A tryptophan exposed on a β-strand is the landmark of this site on a cold shock domain-containing protein from Streptomyces. The binder is a nanobody, and both chains are numbered sequentially.

Target: MPNTRTTSGTVLWRSPRGEFGLITPDGDGQPDLFVHRCDMATEPGAGQPAEGDAVVYELCDSARGPWARNVRKRD

Starting nanobody: QVQLQESGGGLVQPGGSLRLSCAASGSSVSDLILGWYRQPPGKQREWVATIFTSGEIDYADSVKGRFAISRDNAKNTVYLQMNDLKPEDTAVYYCNAMRGYRVSWGQGTQVTVSS

The predicted pose of the binder on its target:
Amino acid sequence: MPNTRTTSGTVLWRSPRGEFGLITPDGDGQPDLFVHRCDMATEPGAGQPAEGDAVVYELCDSARGPWARNVRKRD
Amino acid sequence: QVQLQESGGGLVQPGGSLRLSCAASGSSVSDLILGWYRQPPGKQREWVATIFTSGEIDYADSVKGRFAISRDNAKNTVYLQMNDLKPEDTAVYYCNAMRGYRVSWGQGTQVTVSS
């Protein structure tokens, strides 16, 4: 994992059609992060992360706020 | 930034009702995806209900039929009507707002349902 901004967390919520989600980072005091479906990886045999799944992700900043990308399930 | 202030929590007997309120400032509630989440004692925070900008509503299975989310655009407030309360509904309840990628939380309000 070469990205120095990789962190871990848990999927708190996914919208009904799977378009969005929220991730609660594992670290204390870290804000919950928005994630769009296109930024979630599909794992072979497992699909995209679901509510309650442990994940790893890359933290991104933007003018619209912080968000997560390359979100994938952690074993 | 959107600021959120919850109120309406308290102690109630099983089978009782409470209505939670969440007053928003810094944005109109009509521009926000609004939700309620809860954190039971010793457990992780979990989703309860969402109302989308379109007015579409969704609920967690555990509260469907007992809880109702609503909003009042004139008062800039979102509500959670909780009926037929059970001991397992005991938690700190949090209001949440999303606008684009921005996520805002209220401070939480305690709901205790004791048998």

Every structure and binding effect here is computed rather than measured. Each mutant is compared with the baseline, the best design so far, and all mutations are in the binder.

## Mutant 1

Asp58 in CDR2 rests against target Pro16. Does p.Asp58Gln reduce binding?

Prediction: Yes, it does. No reliable binding position emerges, so the longer, neutral side chain may suit this spot less well.

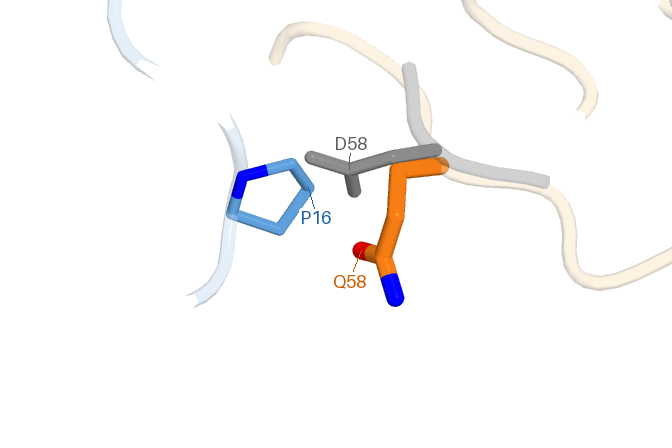
p.Asp58Gln beside target Pro16, with the old side chain gray, the new one orange and target residues blue. These views use one predicted model apiece and draw its polar contacts as dashes; the description keeps to bonds found in a majority of the models.

## Mutant 2

Gly100 in CDR3 only grazes target Phe34 and Arg64. Would the binder hold more firmly with p.Gly100Lys?

Prediction: Yes, much more firmly, and this becomes the baseline. Lysine merely brushes Phe34 and His36, but other contacts shift. Binder Ile33, Tyr37 and Val103 gain target Phe34, Leu22 and Asp32, respectively. Binder Arg45 loses its salt bridge to Asp32, Tyr101 leaves Phe34, and Arg102 loses its hydrogen bond to the Ala63 backbone. Replacing flexible glycine may settle the loop into a better shape.

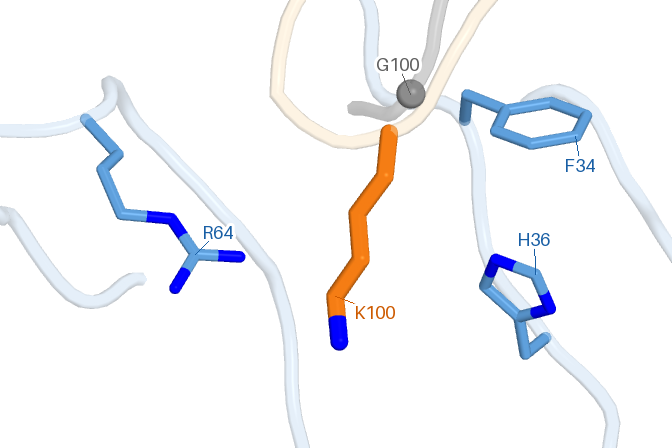
p.Gly100Lys with target Phe34, His36 and Arg64.

## Mutant 3

Binder Asp58 still lies against target Pro16. How does p.Asp58Leu alter the interaction?

Prediction: It is greatly diminished. The complex cannot be modelled with confidence. Leucine could in principle pack on proline, so aspartate probably offers something beyond packing.

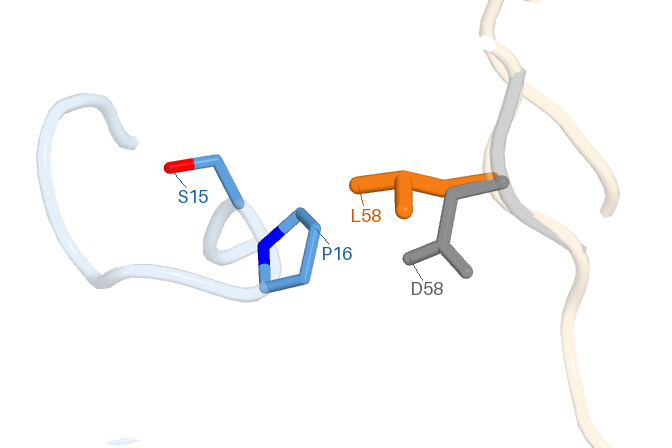
p.Asp58Leu laid onto the baseline pose, near target Ser15 and Pro16.

## Mutant 4

Arg99 in CDR3 lightly touches target Phe34. After p.Arg99Lys, how well does the nanobody bind?

Prediction: Probably less well. Lysine keeps both the faint contact and the positive charge, suggesting that charge alone is not enough.

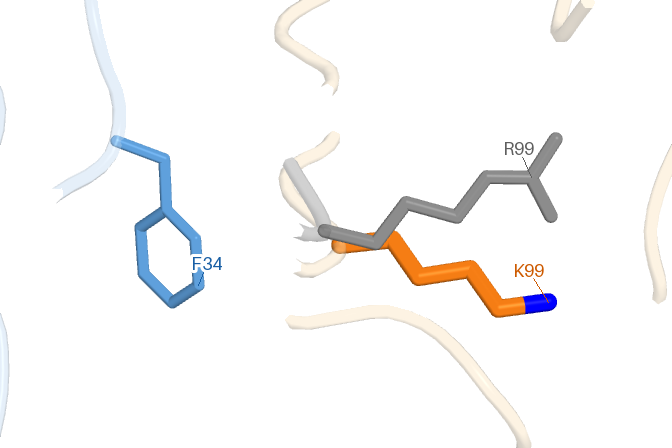
p.Arg99Lys beside target Phe34.

## Mutant 5

Tyr101 in CDR3 hydrogen-bonds to target Arg64 and lies against Arg64, Gly65 and Trp67. Does p.Tyr101Ser reduce binding?

Prediction: Yes, binding drops. Serine only skims Phe34, and binder Val103 loses target Asp32 and Leu33. Binder Arg45 gains a hydrogen bond to Thr24 and a salt bridge to Asp32, but these apparently cannot make up for the ring's broad surface.

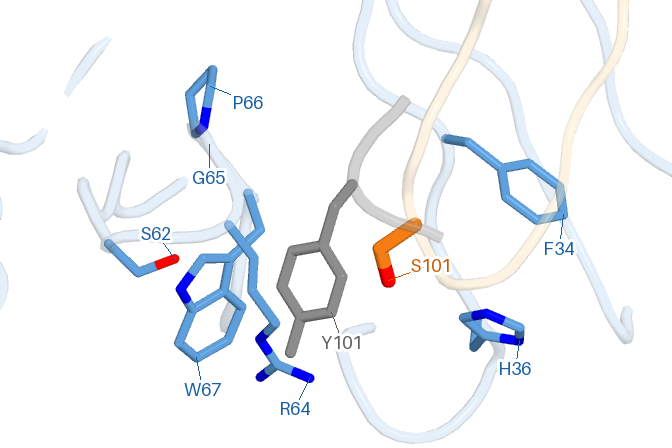
p.Tyr101Ser with target Phe34, Arg64, Gly65, Trp67 and their neighbours.

## Mutant 6

Binder Arg99 sits at the fringe of target Phe34. Would p.Arg99Tyr give a firmer hold?

Prediction: No, a far weaker one. The mutant finds no convincing placement, and arginine's slight contact does not explain so large a loss.

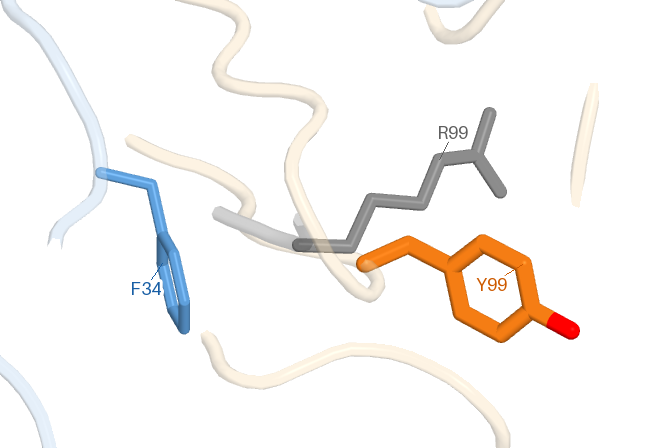
p.Arg99Tyr near target Phe34.

## Mutant 7

Val103 in CDR3 nestles among target Leu22, Asp32, Leu33 and Phe34. How does p.Val103Tyr alter the interaction?

Prediction: It is sharply diminished. The docking becomes uncertain, plausibly because the ring is too large for a space that valine fills.

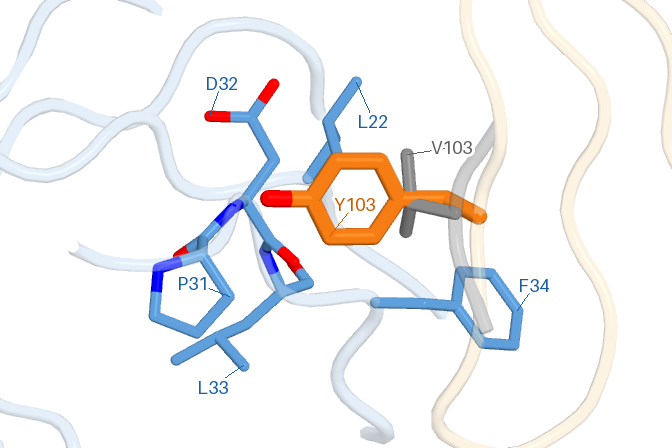
p.Val103Tyr overlaid on the baseline pose, among target Leu22, Pro31, Asp32, Leu33 and Phe34.

## Mutant 8

Binder Tyr101 covers target Arg64, Gly65 and Trp67. How well does the nanobody bind after p.Tyr101Lys?

Prediction: Probably much less well. No dependable complex results. Like serine, lysine lacks the flat ring, and it may also be repelled by Arg64.

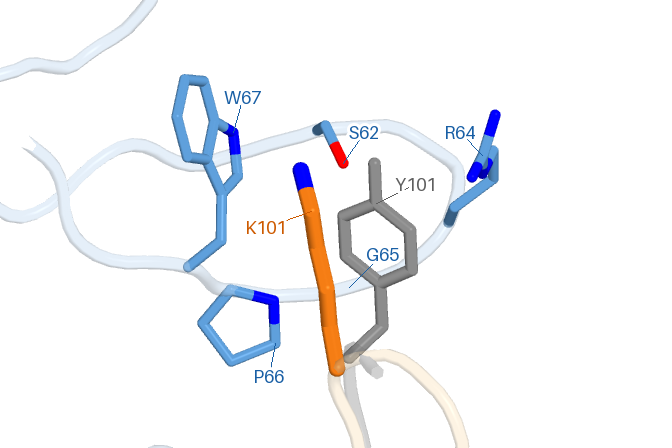
p.Tyr101Lys laid onto the baseline pose, with target Ser62, Arg64, Gly65, Pro66 and Trp67.

## Mutant 9

Thr50 in CDR2 sits against target Trp13. Does p.Thr50Tyr reduce binding?

Prediction: Yes, severely. The binder's position is left in doubt. Binder Tyr37, Trp47, Phe52 and Met98 already surround Trp13, likely leaving no room for another ring.

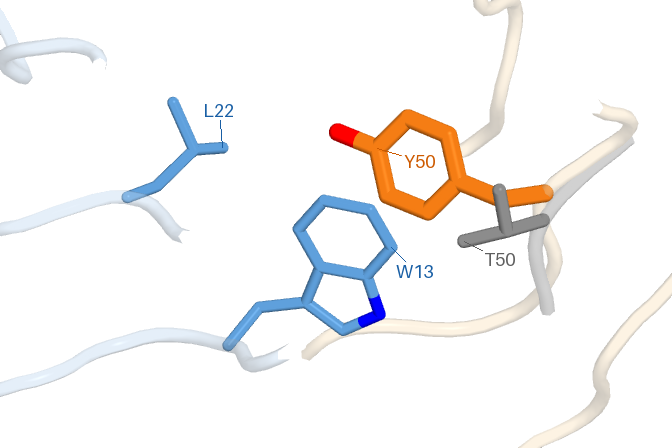
p.Thr50Tyr with target Trp13 and Leu22.

## Mutant 10

Binder Arg99 makes only glancing contact with target Phe34. Would the hold be firmer with p.Arg99Ile?

Prediction: No, less firm. Isoleucine makes no lasting contact, and binder Ile33, Tyr101 and Val103 lose target Phe34, Trp67 and Leu33, respectively. Arginine may help by supporting the loop's shape.

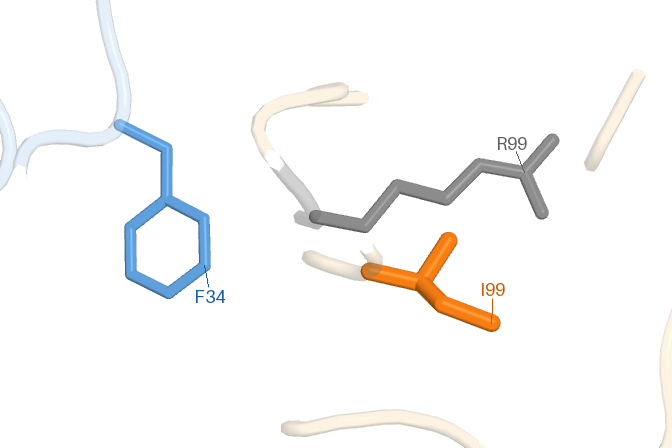
p.Arg99Ile near target Phe34.

## Mutant 11

Binder Thr50 contacts the target at Trp13. How does p.Thr50Trp alter the interaction?

Prediction: It is greatly weakened. No trustworthy arrangement emerges, which, as with tyrosine, points to crowding.

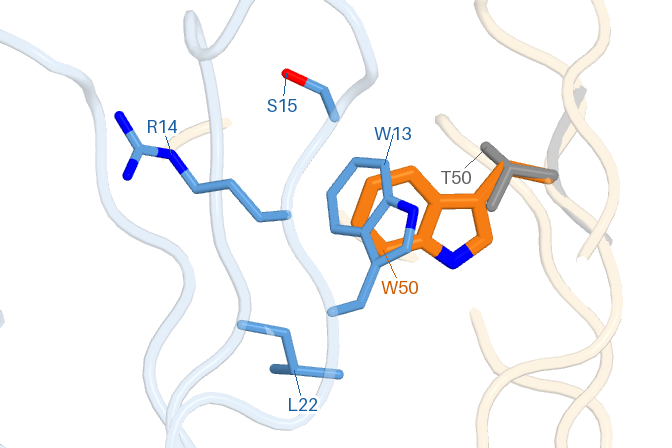
p.Thr50Trp overlaid on the baseline pose, by target Trp13, Arg14, Ser15 and Leu22.

## Mutant 12

Leu32 in CDR1 has no steady contact with the target. After p.Leu32Tyr, how well does the nanobody bind?

Prediction: Probably better, and the mutation joins Lys100 in the baseline. Tyrosine also stays clear of the target, but binder Arg102 gains a hydrogen bond to the backbone of target Arg64. The benefit seems indirect, perhaps through the positioning of CDR3.

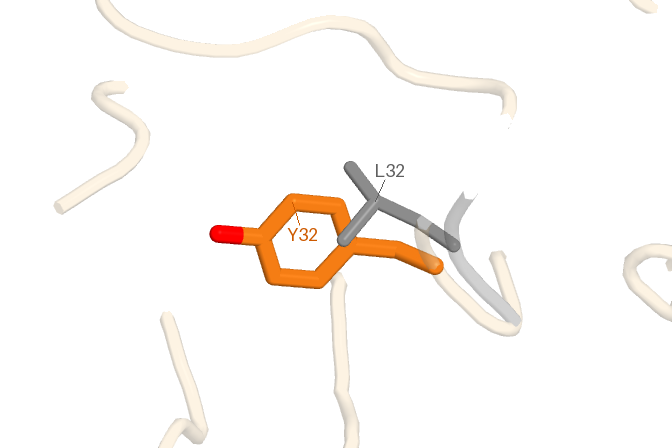
p.Leu32Tyr, with no target residue close enough to draw.

## Mutant 13

Binder Asp58 remains against target Pro16. Does p.Asp58Gly reduce binding?

Prediction: Yes, greatly. The model cannot place the binder reliably. Taken with glutamine and leucine, this suggests that the short, acidic side chain matters, though the proline contact alone does not explain why.

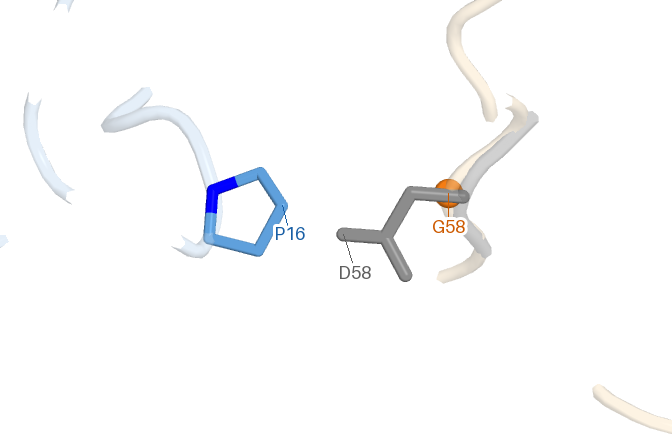
p.Asp58Gly laid onto the baseline pose, beside target Pro16.

## Mutant 14

Binder Val103 touches target Leu22, Asp32, Leu33 and Phe34. Would p.Val103Ile make the hold firmer?

Prediction: No, less firm. Isoleucine keeps the other contacts but loses Leu22. Even one extra carbon seems to disturb the fit, consistent with tyrosine's larger penalty.

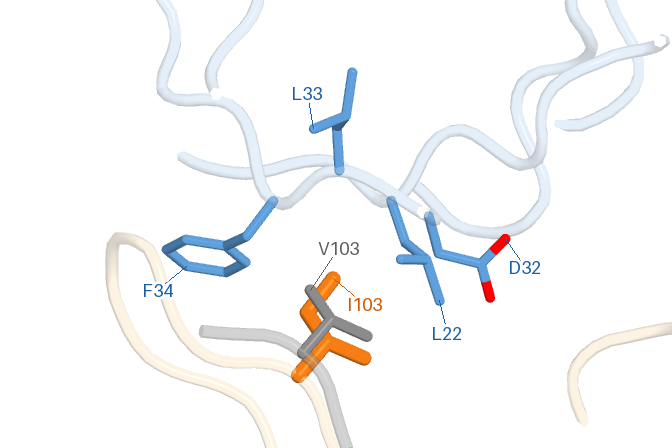
p.Val103Ile among target Leu22, Asp32, Leu33 and Phe34.

## Mutant 15

Asn96, at the base of CDR3, just reaches target Leu22. How does p.Asn96Ala alter the interaction?

Prediction: It is diminished. Alanine has no stable contact. Binder Tyr101 slips off target Arg64 and Gly65, and Val103 off Leu33, although Arg45 regains its salt bridge to Asp32. Asparagine may brace the loop.

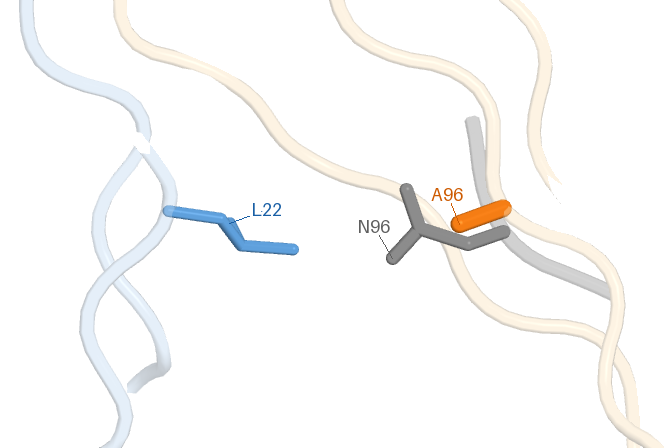
p.Asn96Ala near target Leu22.

## Mutant 16

Met98 in CDR3 spans target Trp13, Leu22 and Phe34. How well does the nanobody bind after p.Met98Val?

Prediction: Probably far less well. The binding position is unresolved. Short, branched valine likely cannot reach across this hydrophobic patch as flexible methionine does.

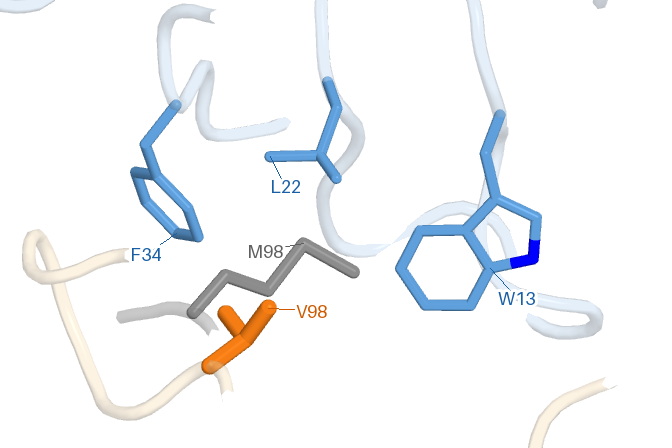
p.Met98Val with target Trp13, Leu22 and Phe34.

## Mutant 17

Phe52 in CDR2 lies against target Trp13, Ser15, Pro16 and Phe20. Does p.Phe52Leu reduce binding?

Prediction: No, binding roughly holds, and the baseline keeps phenylalanine. Leucine retains only Trp13, while binder Ile33 gains Trp13 and Arg45 loses target Leu12. Covering the tryptophan may be what matters most here.

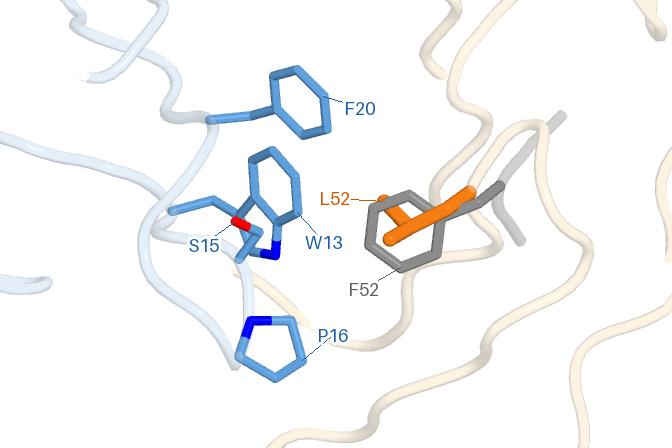
p.Phe52Leu with target Trp13, Ser15, Pro16 and Phe20.

## What the target wants

The best design is p.Leu32Tyr + p.Gly100Lys. It is predicted to bind far better than the start, with moderate confidence in its interface.

Final nanobody: QVQLQESGGGLVQPGGSLRLSCAASGSSVSDYILGWYRQPPGKQREWVATIFTSGEIDYADSVKGRFAISRDNAKNTVYLQMNDLKPEDTAVYYCNAMRKYRVSWGQGTQVTVSS

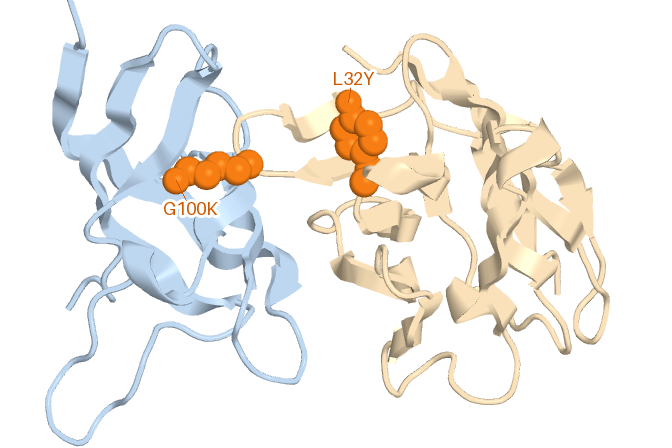
The final complex, with the target pale blue, the binder pale orange and the changed side chains as orange spheres.

The predictions favor close packing over the target's Leu12, Trp13, Leu22 and Phe34. On the binder, that means small Thr50 against Trp13, long Met98 across the patch, and compact Val103 beside Leu22. Position 52 accepts either phenylalanine or leucine. Framework residues Tyr37, Arg45, Trp47 and Trp105 also contribute contacts, though none is tested.

Toward target Arg64 and Trp67, the predictions favor aromatic Tyr101 alongside Lys100, which in the final model packs on Phe34 and Trp67. They also favor binder Asp58 beside target Pro16, and Tyr32, Asn96 and Arg99 despite little or no direct contact.

The changes they disfavor are rings at 50, extra bulk at 103, a short branched side chain at 98, loss of the ring at 101, and every replacement tried at 58, 96 and 99.